# Designing a minibinder against PhnG

The target is the phosphonate C-P lyase system protein PhnG from Desulfobulbaceae.

Target sequence: MQIKRENLNDLLQEIAREDVQHLADRISRRAVIHILQHSTQHTLLVPVFDPVSQSRFYSGEALVTSAVVQVNGCNGWAMVMDDQPELALAIAVLDGAWGAVLFREDIARLVQQGIRSRTLTRQRQQNEVAATEVNFDLL

Starting binder: DSDDDDDEEAEEMLAEVRKQLRKDIKKAQKRIKKASPEERRIFVKSLAKLQGEIKDEYGDKLDMAEVFEMLLELVEAIAAEGQ

Computed backbone of the complex, before any changes:
């Protein structure tokens, strides 16, 4: 499976926060890091439409934290769920490092960790469906 | 200098990206049926994926900080339209 940079932000949030932060610290010691936007909280309005009542109302907001950096001149970006300023900065550093072709092997290891976790979840769900089909043999 | 054509192409790409983001953000909002914590996570992940897709496709050609600001503006504008 090819690791796509567009999926880094999502996959890195599936991994233990400490592992992501540790790698970001290692990168920061060996690369030139400029913070273009310090970790900043945003509130995203999530309108909910009820098709039965045909009305719309605010029933939720999503709090996110974003950060923007440069790693050796390459832009890195992150947006993470909730108020997590350290994680947002760490993921932005990993994203920038990936673009700068730094620590890609280490980053890929963390991303594959996230892919394995998602794959195991999907396999469990798929096995439940497949077991049902096989047991009945209803073709 | 001779870079004027490149600047015009970049602005045309940004306009196309804005159209694409607006459409996809609206689609992501339609998937949200309740404001549960899980559905908020799905929405945030969808937005982050959209930014990542643009970065993968246009990252060498566009200012990605500008694209991110555009995404945030569109989310707010579309949410305000839903009022």
């Amino acid at each position: 499976m090819q690791i796509k940079r567009e999926n880094l932000n999502d996959l890195l949030q599936e991994i233990a926060r400490e592992d992501v932060q540790h790698l970001a610290d290692r990168i920061s010691r060996r690369a030139v890091i400029h913070i273009l936007q310090h970790s900043t909280q945003h509130t995203l309005l999530v309108p909910v439409f009820d098709p039965v009542s045909q009305s719309r109302f605010y029933s939720g907001e999503a709090l996110v934290t974003s950060a923007v950096v440069q790693v050796n001149g390459c832009n890195g970006w992150a947006m993470v769920m909730d108020d997590q300023p350290e994680l947002a900065l760490a993921i932005a550093v990993l994203d920038g490092a990936w673009g700068a072709v730094l620590f890609r092997e280490d980053i890929a290891r963390l991303v594959q960790q996230g892919i394995r976790s998602r794959t195991l979840t999907r396999q469990r769900q798929q096995n439940e469906v497949a077991a049902t089909e096989v047991n009945f043999d209803l073709l | 200098d001779s870079d004027d054509d490149d600047d015009e192409e970049a602005e045309e790409m940004l306009a196309e990206v804005r159209k694409q983001l607006r459409k996809d953000i609206k689609k992501a909002q339609k998937r949200i049926k309740k404001a549960s914590p899980e559905e908020r996570r799905i929405f945030v992940k969808s937005l982050a994926k959209l930014q990542g897709e643009i970065k993968d496709e246009y990252g060498d050609k566009l200012d990605m900080a500008e694209v991110f600001e555009m995404l945030l503006e569109l989310v707010e504008a579309i949410a305000a339209e839903g009022q």

All structures and binding outcomes here are computed predictions, with no affinity measurements behind them.

## Round 1

Q: The binder's Phe68 rests on target Ser66, Trp77 and Met79, and its Glu53 contacts the like-charged target Glu6. Pro37 and Leu72 graze target Met81 and His42, respectively. What does p.Pro37Ile/p.Glu53His/p.Phe68Leu/p.Leu72Ser do?

A: Predicted affinity decreases, so the starting binder remains the template. The variant cannot be placed reliably on the target. Shrinking two hydrophobic side chains may weaken packing, but the four substitutions cannot be separated.

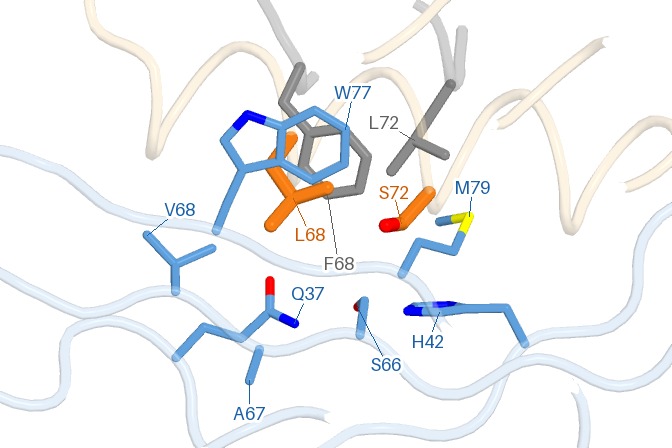
Binder p.Phe68Leu/p.Leu72Ser near target His42, Ser66, Trp77 and Met79, with old side chains gray, new ones orange and target residues blue. Throughout, dashed lines are the polar contacts of just the one model drawn; only those that persist from model to model count as bonds in the text.

## Round 2

Q: Binder Lys55 forms a salt bridge with target Asp95 but also lies against the positive target Arg5. Asp24 has no lasting contact. How does p.Asp24Ser/p.Lys55Asn fare?

A: It brings a predicted gain, and both substitutions enter the template. Asn55 hydrogen-bonds to target Asp95 and packs against target Trp77, while Ser24 stays off the interface. A neutral amide plausibly keeps the polar partner without repelling the arginine.

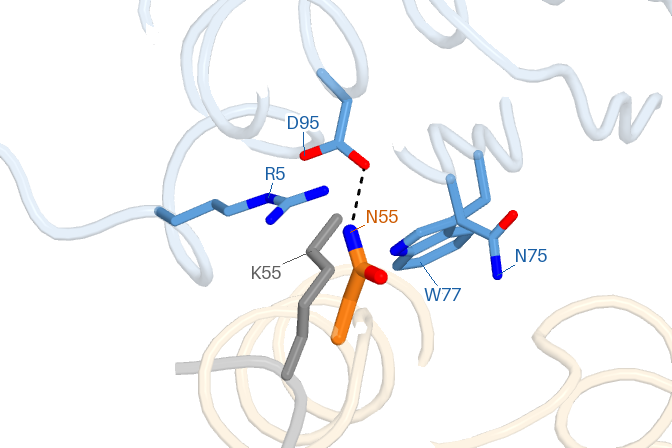
Binder p.Lys55Asn with target Arg5, Asn75, Trp77 and Asp95.

## Round 3

Q: Binder Gln29 sits on target Pro47, and Phe68 on target His42, Ser66 and Met79. Lys49 brushes target Glu6, and Val75 target Leu45. What follows from p.Gln29Glu/p.Lys49Glu/p.Phe68Leu/p.Val75Phe?

A: The predicted loss is large, and the template stays. No dependable binding geometry emerges. Glu49 might repel target Glu6, though any of the four substitutions could contribute.

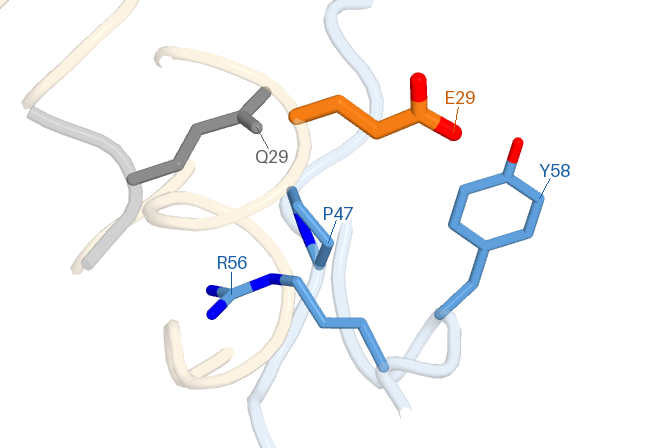
Binder p.Gln29Glu, overlaid on the template's pose, with target Pro47, Arg56 and Tyr58.

## Round 4

Q: Binder Ile32 packs against target Val46, Ala79 against target Pro47, and Phe68 as before; Leu50 has no regular partner. What about p.Ile32Met/p.Leu50Phe/p.Phe68Leu/p.Ala79Ile?

A: Predicted affinity is much lower, and nothing is kept. The variant's placement is too uncertain to read contacts from. Leu68 has now appeared in three losses, which makes it suspect, but it has never been tested alone.

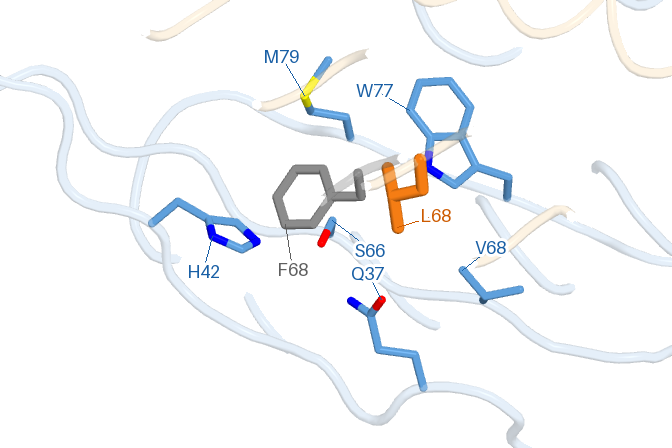
Binder p.Phe68Leu with target His42, Ser66, Trp77 and Met79.

## Round 5

Q: Binder Asn55 engages target Trp77 and Asp95, and Ala48 lightly touches target Asn9, Trp77 and their neighbors. Arg31 and Asp63 lack stable contacts. What is expected of p.Arg31Ile/p.Ala48Ser/p.Asn55Glu/p.Asp63Glu?

A: It is predicted to destabilize the complex greatly and is discarded. The model finds no convincing pose. One possible cause is that Glu55 brings a negative charge toward target Asp95.

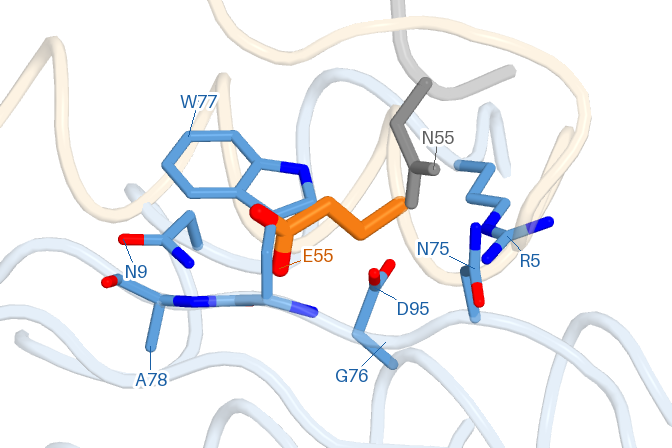
Binder p.Asn55Glu, overlaid on the template's pose, with target Arg5, Trp77 and Asp95.

## Round 6

Q: In the binder's second helix, Val44 meets target Val64 and Met81, and Leu47 meets target Met79. How does p.Val44Leu/p.Leu47Val compare with the template?

A: Predicted affinity drops sharply, so both are dropped. Again, no trustworthy pose is found. The pair preserves overall composition, suggesting that these target strands are sensitive to where the hydrophobic bulk sits.

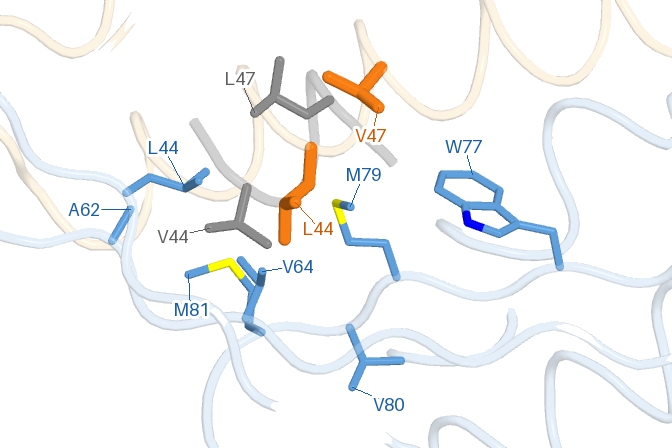
Binder p.Val44Leu/p.Leu47Val with target Val64, Met79 and Met81.

## Round 7

Q: Binder Phe68 still covers target His42, Ser66 and Met79. Gly52 grazes target Glu6 and Trp77, Gly82 grazes target Arg56, and Pro37 has no persistent contact. What does p.Pro37Arg/p.Gly52Ala/p.Phe68Thr/p.Gly82Met do?

A: The predicted gain is large, and all four join the template. Arg37 forms a salt bridge with target Asp82 and packs on target Met81. Thr68 hydrogen-bonds to target Trp77 and touches target Val68. Ala52 meets target Glu6, while Met82 remains peripheral.

The new polar pairings probably help, and replacing glycines may steady the helices, but no single substitution can take the credit. Position 68 evidently needs no aromatic ring.

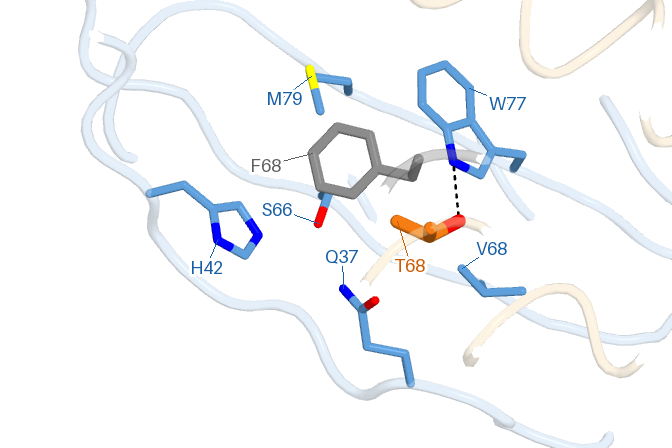
Binder p.Phe68Thr with target His42, Val68, Trp77 and Met79.

## Round 8

Q: Binder Ala52 lies against target Glu6, and the backbone of loop residue Gly59 hydrogen-bonds to target Asn75. What is the effect of p.Ala52Asn/p.Gly59Asn?

A: Predicted affinity falls steeply, and the template is unchanged. Both contacts survive, so they do not explain the result. Packing on target Leu44 and Tyr58 disappears elsewhere, perhaps because the larger side chains shift the binder.

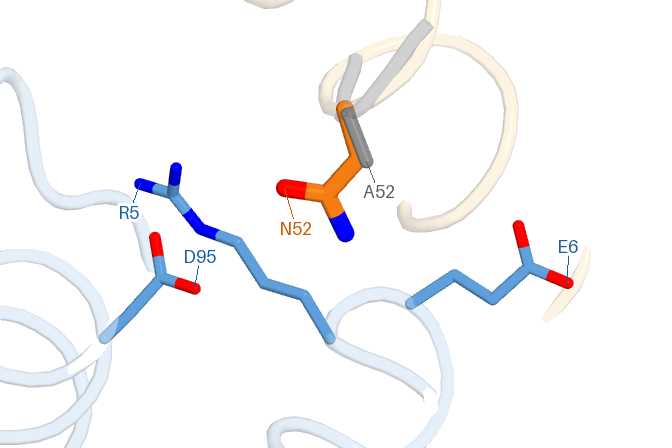
Binder p.Ala52Asn with target Arg5, Glu6 and Asp95.

## Round 9

Q: Binder Gly59 and Met64 both contact target Asn75, by a backbone hydrogen bond and by packing, respectively. What happens with p.Gly59Thr/p.Met64Ile?

A: This is a predicted loss and is not adopted. Ile64 adds contacts with target Val68 and Trp77, but Thr59 loses the hydrogen bond, and binder Arg41 loses its salt bridge to target Asp10. The loop may favor backbone angles that suit glycine.

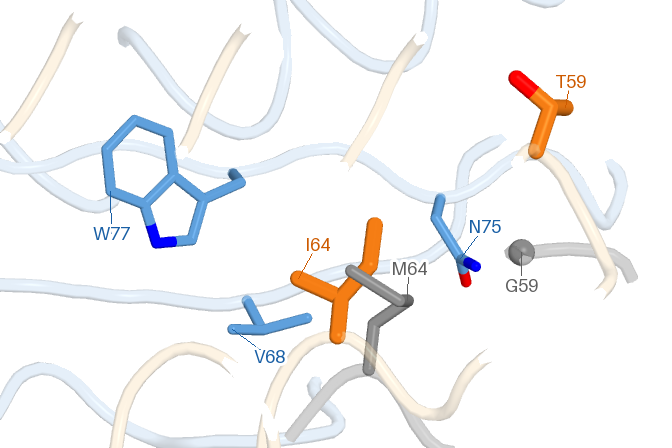
Binder p.Gly59Thr/p.Met64Ile with target Val68, Asn75 and Trp77.

## Round 10

Q: Binder Lys45 lies against target Asp10. What does the charge reversal p.Lys45Glu do on its own?

A: Predicted affinity decreases greatly, so lysine stays. Glu45 gains a salt bridge with target Arg118 but sits beside the negative target Asp10, and binder backbone bonds to target Arg56 vanish. The new repulsion likely outweighs the new attraction.

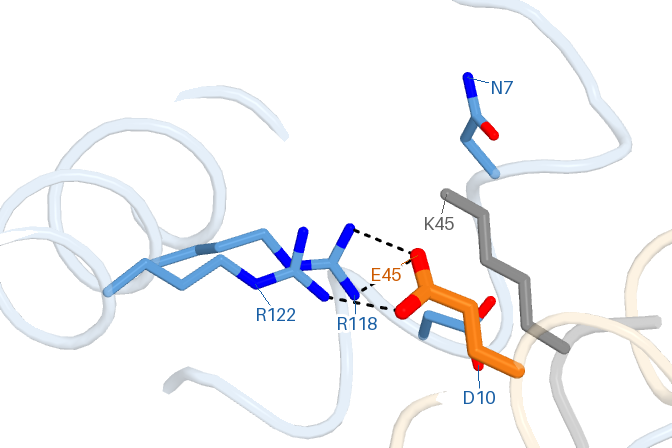
Binder p.Lys45Glu with target Asp10, Arg118 and Arg122.

## Round 11

Q: Binder Gln29 rests on target Pro47, and Ala65 on target Leu36. How does p.Gln29Arg/p.Ala65Thr fare?

A: A large predicted loss leaves the template in place. Both contacts persist and Thr65 also reaches target Val68, but the binder shifts, losing the backbone bonds from Lys30 and Ile32 to target Arg56. Added bulk, or another positive charge near that arginine, could be responsible.

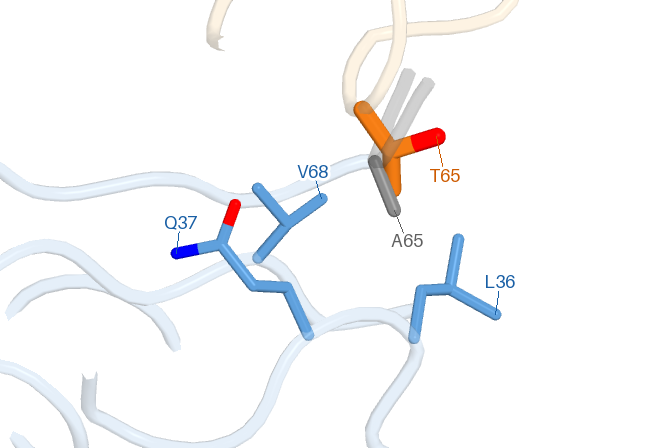
Binder p.Ala65Thr with target Leu36, Gln37 and Val68.

## Round 12

Q: Binder Val44, Leu72 and Gln83 pack on target Met79, His42 and Tyr58, respectively, and Asn55 hydrogen-bonds to target Asn75. What comes of p.Val44Met/p.Asn55Leu/p.Leu72Phe/p.Gln83Lys?

A: It is predicted to destabilize the complex strongly and is set aside. Met44 and Phe72 spread farther across the target's strands, both reaching Val64, and Lys83 keeps its contact. However, Leu55 cannot make the side-chain hydrogen bond, and bonds to target Arg56 are lost. The extra packing may really be crowding.

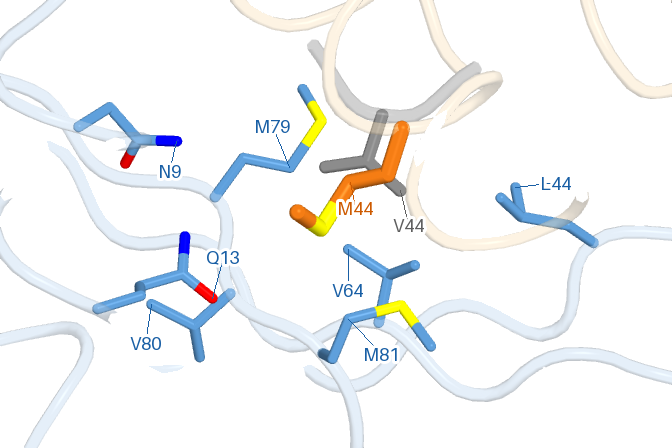
Binder p.Val44Met with target Val64, Met79, Val80 and Met81.

## Round 13

Q: Binder Gln51 packs against target Trp77. What does p.Gln51Met change?

A: Predicted affinity increases, and Met51 enters the template. It contacts the same tryptophan, and its flexible, nonpolar side chain probably suits the indole ring better than an amide does. Nearby, binder Asn55 gains a hydrogen bond to the backbone of target Asn75.

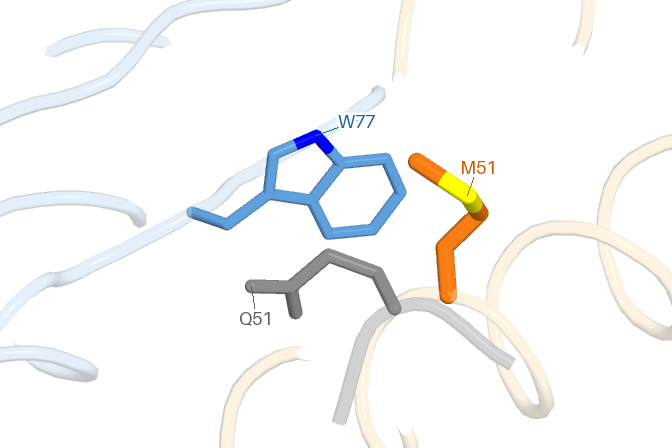
Binder p.Gln51Met with target Trp77.

## Round 14

Q: Binder Gln29 packs on target Pro47 and bonds through its backbone to target Arg56. Gly59 bonds to target Asn75, Ala65 touches target Gln37, and Ser46 has no consistent contact. What about p.Gln29Met/p.Ser46Gly/p.Gly59Ser/p.Ala65Leu?

A: Predicted affinity is lower, and none is retained. Met29 and Leu65 keep the old contacts, but Ser59 only skims target Asn75, and binder Asn55 stops packing on target Asn75 and Trp77. Disturbing this loop may be costly, and Gly46 could loosen its helix.

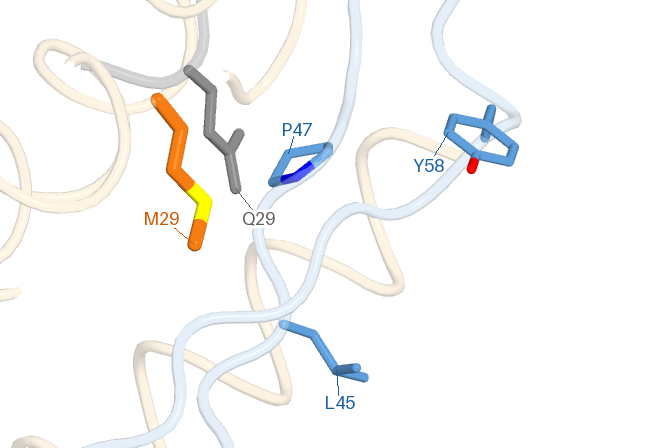
Binder p.Gln29Met with target Leu45, Pro47 and Tyr58.

## Round 15

Q: Binder Glu53 lies against the like-charged target Glu6, while Gln29 contacts target Pro47 and Arg56. What does p.Gln29Met/p.Glu53Arg do?

A: The result is a predicted loss, so the template holds. Arg53 forms a salt bridge with target Glu6, but Met29, while still on target Pro47, loses its backbone bond to target Arg56. Met29 appears in both this loss and the previous one, so it may mask a benefit from Arg53.

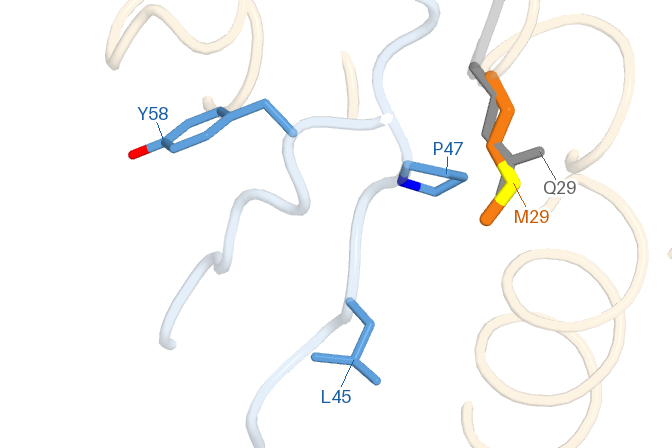
Binder p.Gln29Met beside target Leu45, Pro47 and Tyr58.

## Round 16

Q: Binder Arg40 packs on target Val46 and hydrogen-bonds to the backbone of target Glu61. How does p.Arg40Lys compare?

A: Predicted affinity is essentially unchanged, and arginine stays. Lys40 keeps the hydrogen bond and packs on target Glu61 and Ala62 instead. Either long, positive donor seems to serve.

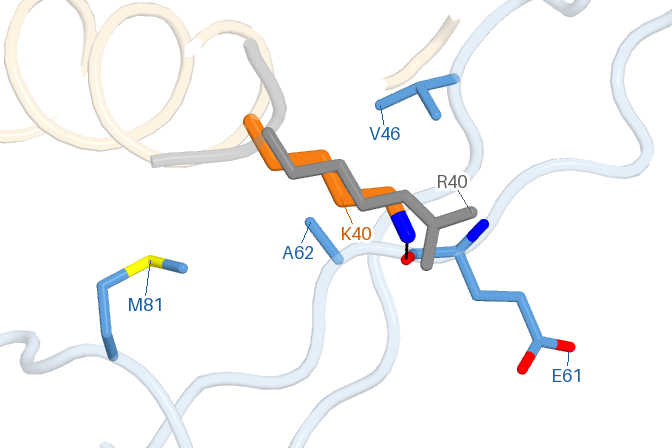
Binder p.Arg40Lys with target Val46, Glu61 and Ala62.

## What this target wants

The best design comes from round 13 and carries p.Asp24Ser/p.Pro37Arg/p.Gln51Met/p.Gly52Ala/p.Lys55Asn/p.Phe68Thr/p.Gly82Met. Its interface is confidently modelled, and its predicted affinity is much higher than the starting binder's.

Final binder: DSDDDDDEEAEEMLAEVRKQLRKSIKKAQKRIKKASREERRIFVKSLAKLMAEINDEYGDKLDMAEVTEMLLELVEAIAAEMQ

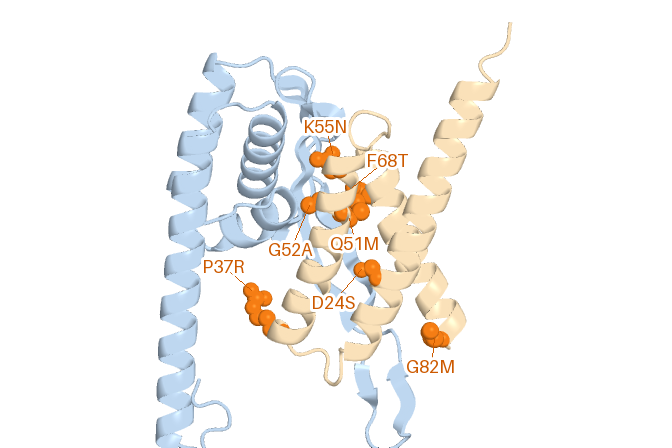
The final complex, with the target pale blue, the binder pale orange and side chains that differ from the start as orange spheres.

The predictions favor a mix of packing and hydrogen bonding around target Trp77: nonpolar Met51, small Ala48 and polar Thr68, with neutral Asn55 also reaching target Asn75 and Asp95. Moderately sized hydrophobic residues cover the neighboring strands, with binder Val44 on target Val64 and Met81, and binder Leu72 and Val75 on target Leu44.

Positive binder side chains are favored at 41 and 45, facing target Asp10, and at 37, facing target Asp82. Position 40 accepts arginine or lysine. At the edges, the backbones of binder Gln29 and Ile32 hold target Arg56, and that of Gly59 holds target Asn75.

The clearest thing to avoid is a negative charge at binder position 45. Less certainly, since they came with other substitutions, the predictions disfavor enlarging Val44 or Ala65, placing leucine at 68, and replacing Gln29, Asn55 or Gly59. An added contact is no guarantee of a predicted gain, especially when existing hydrogen bonds are lost.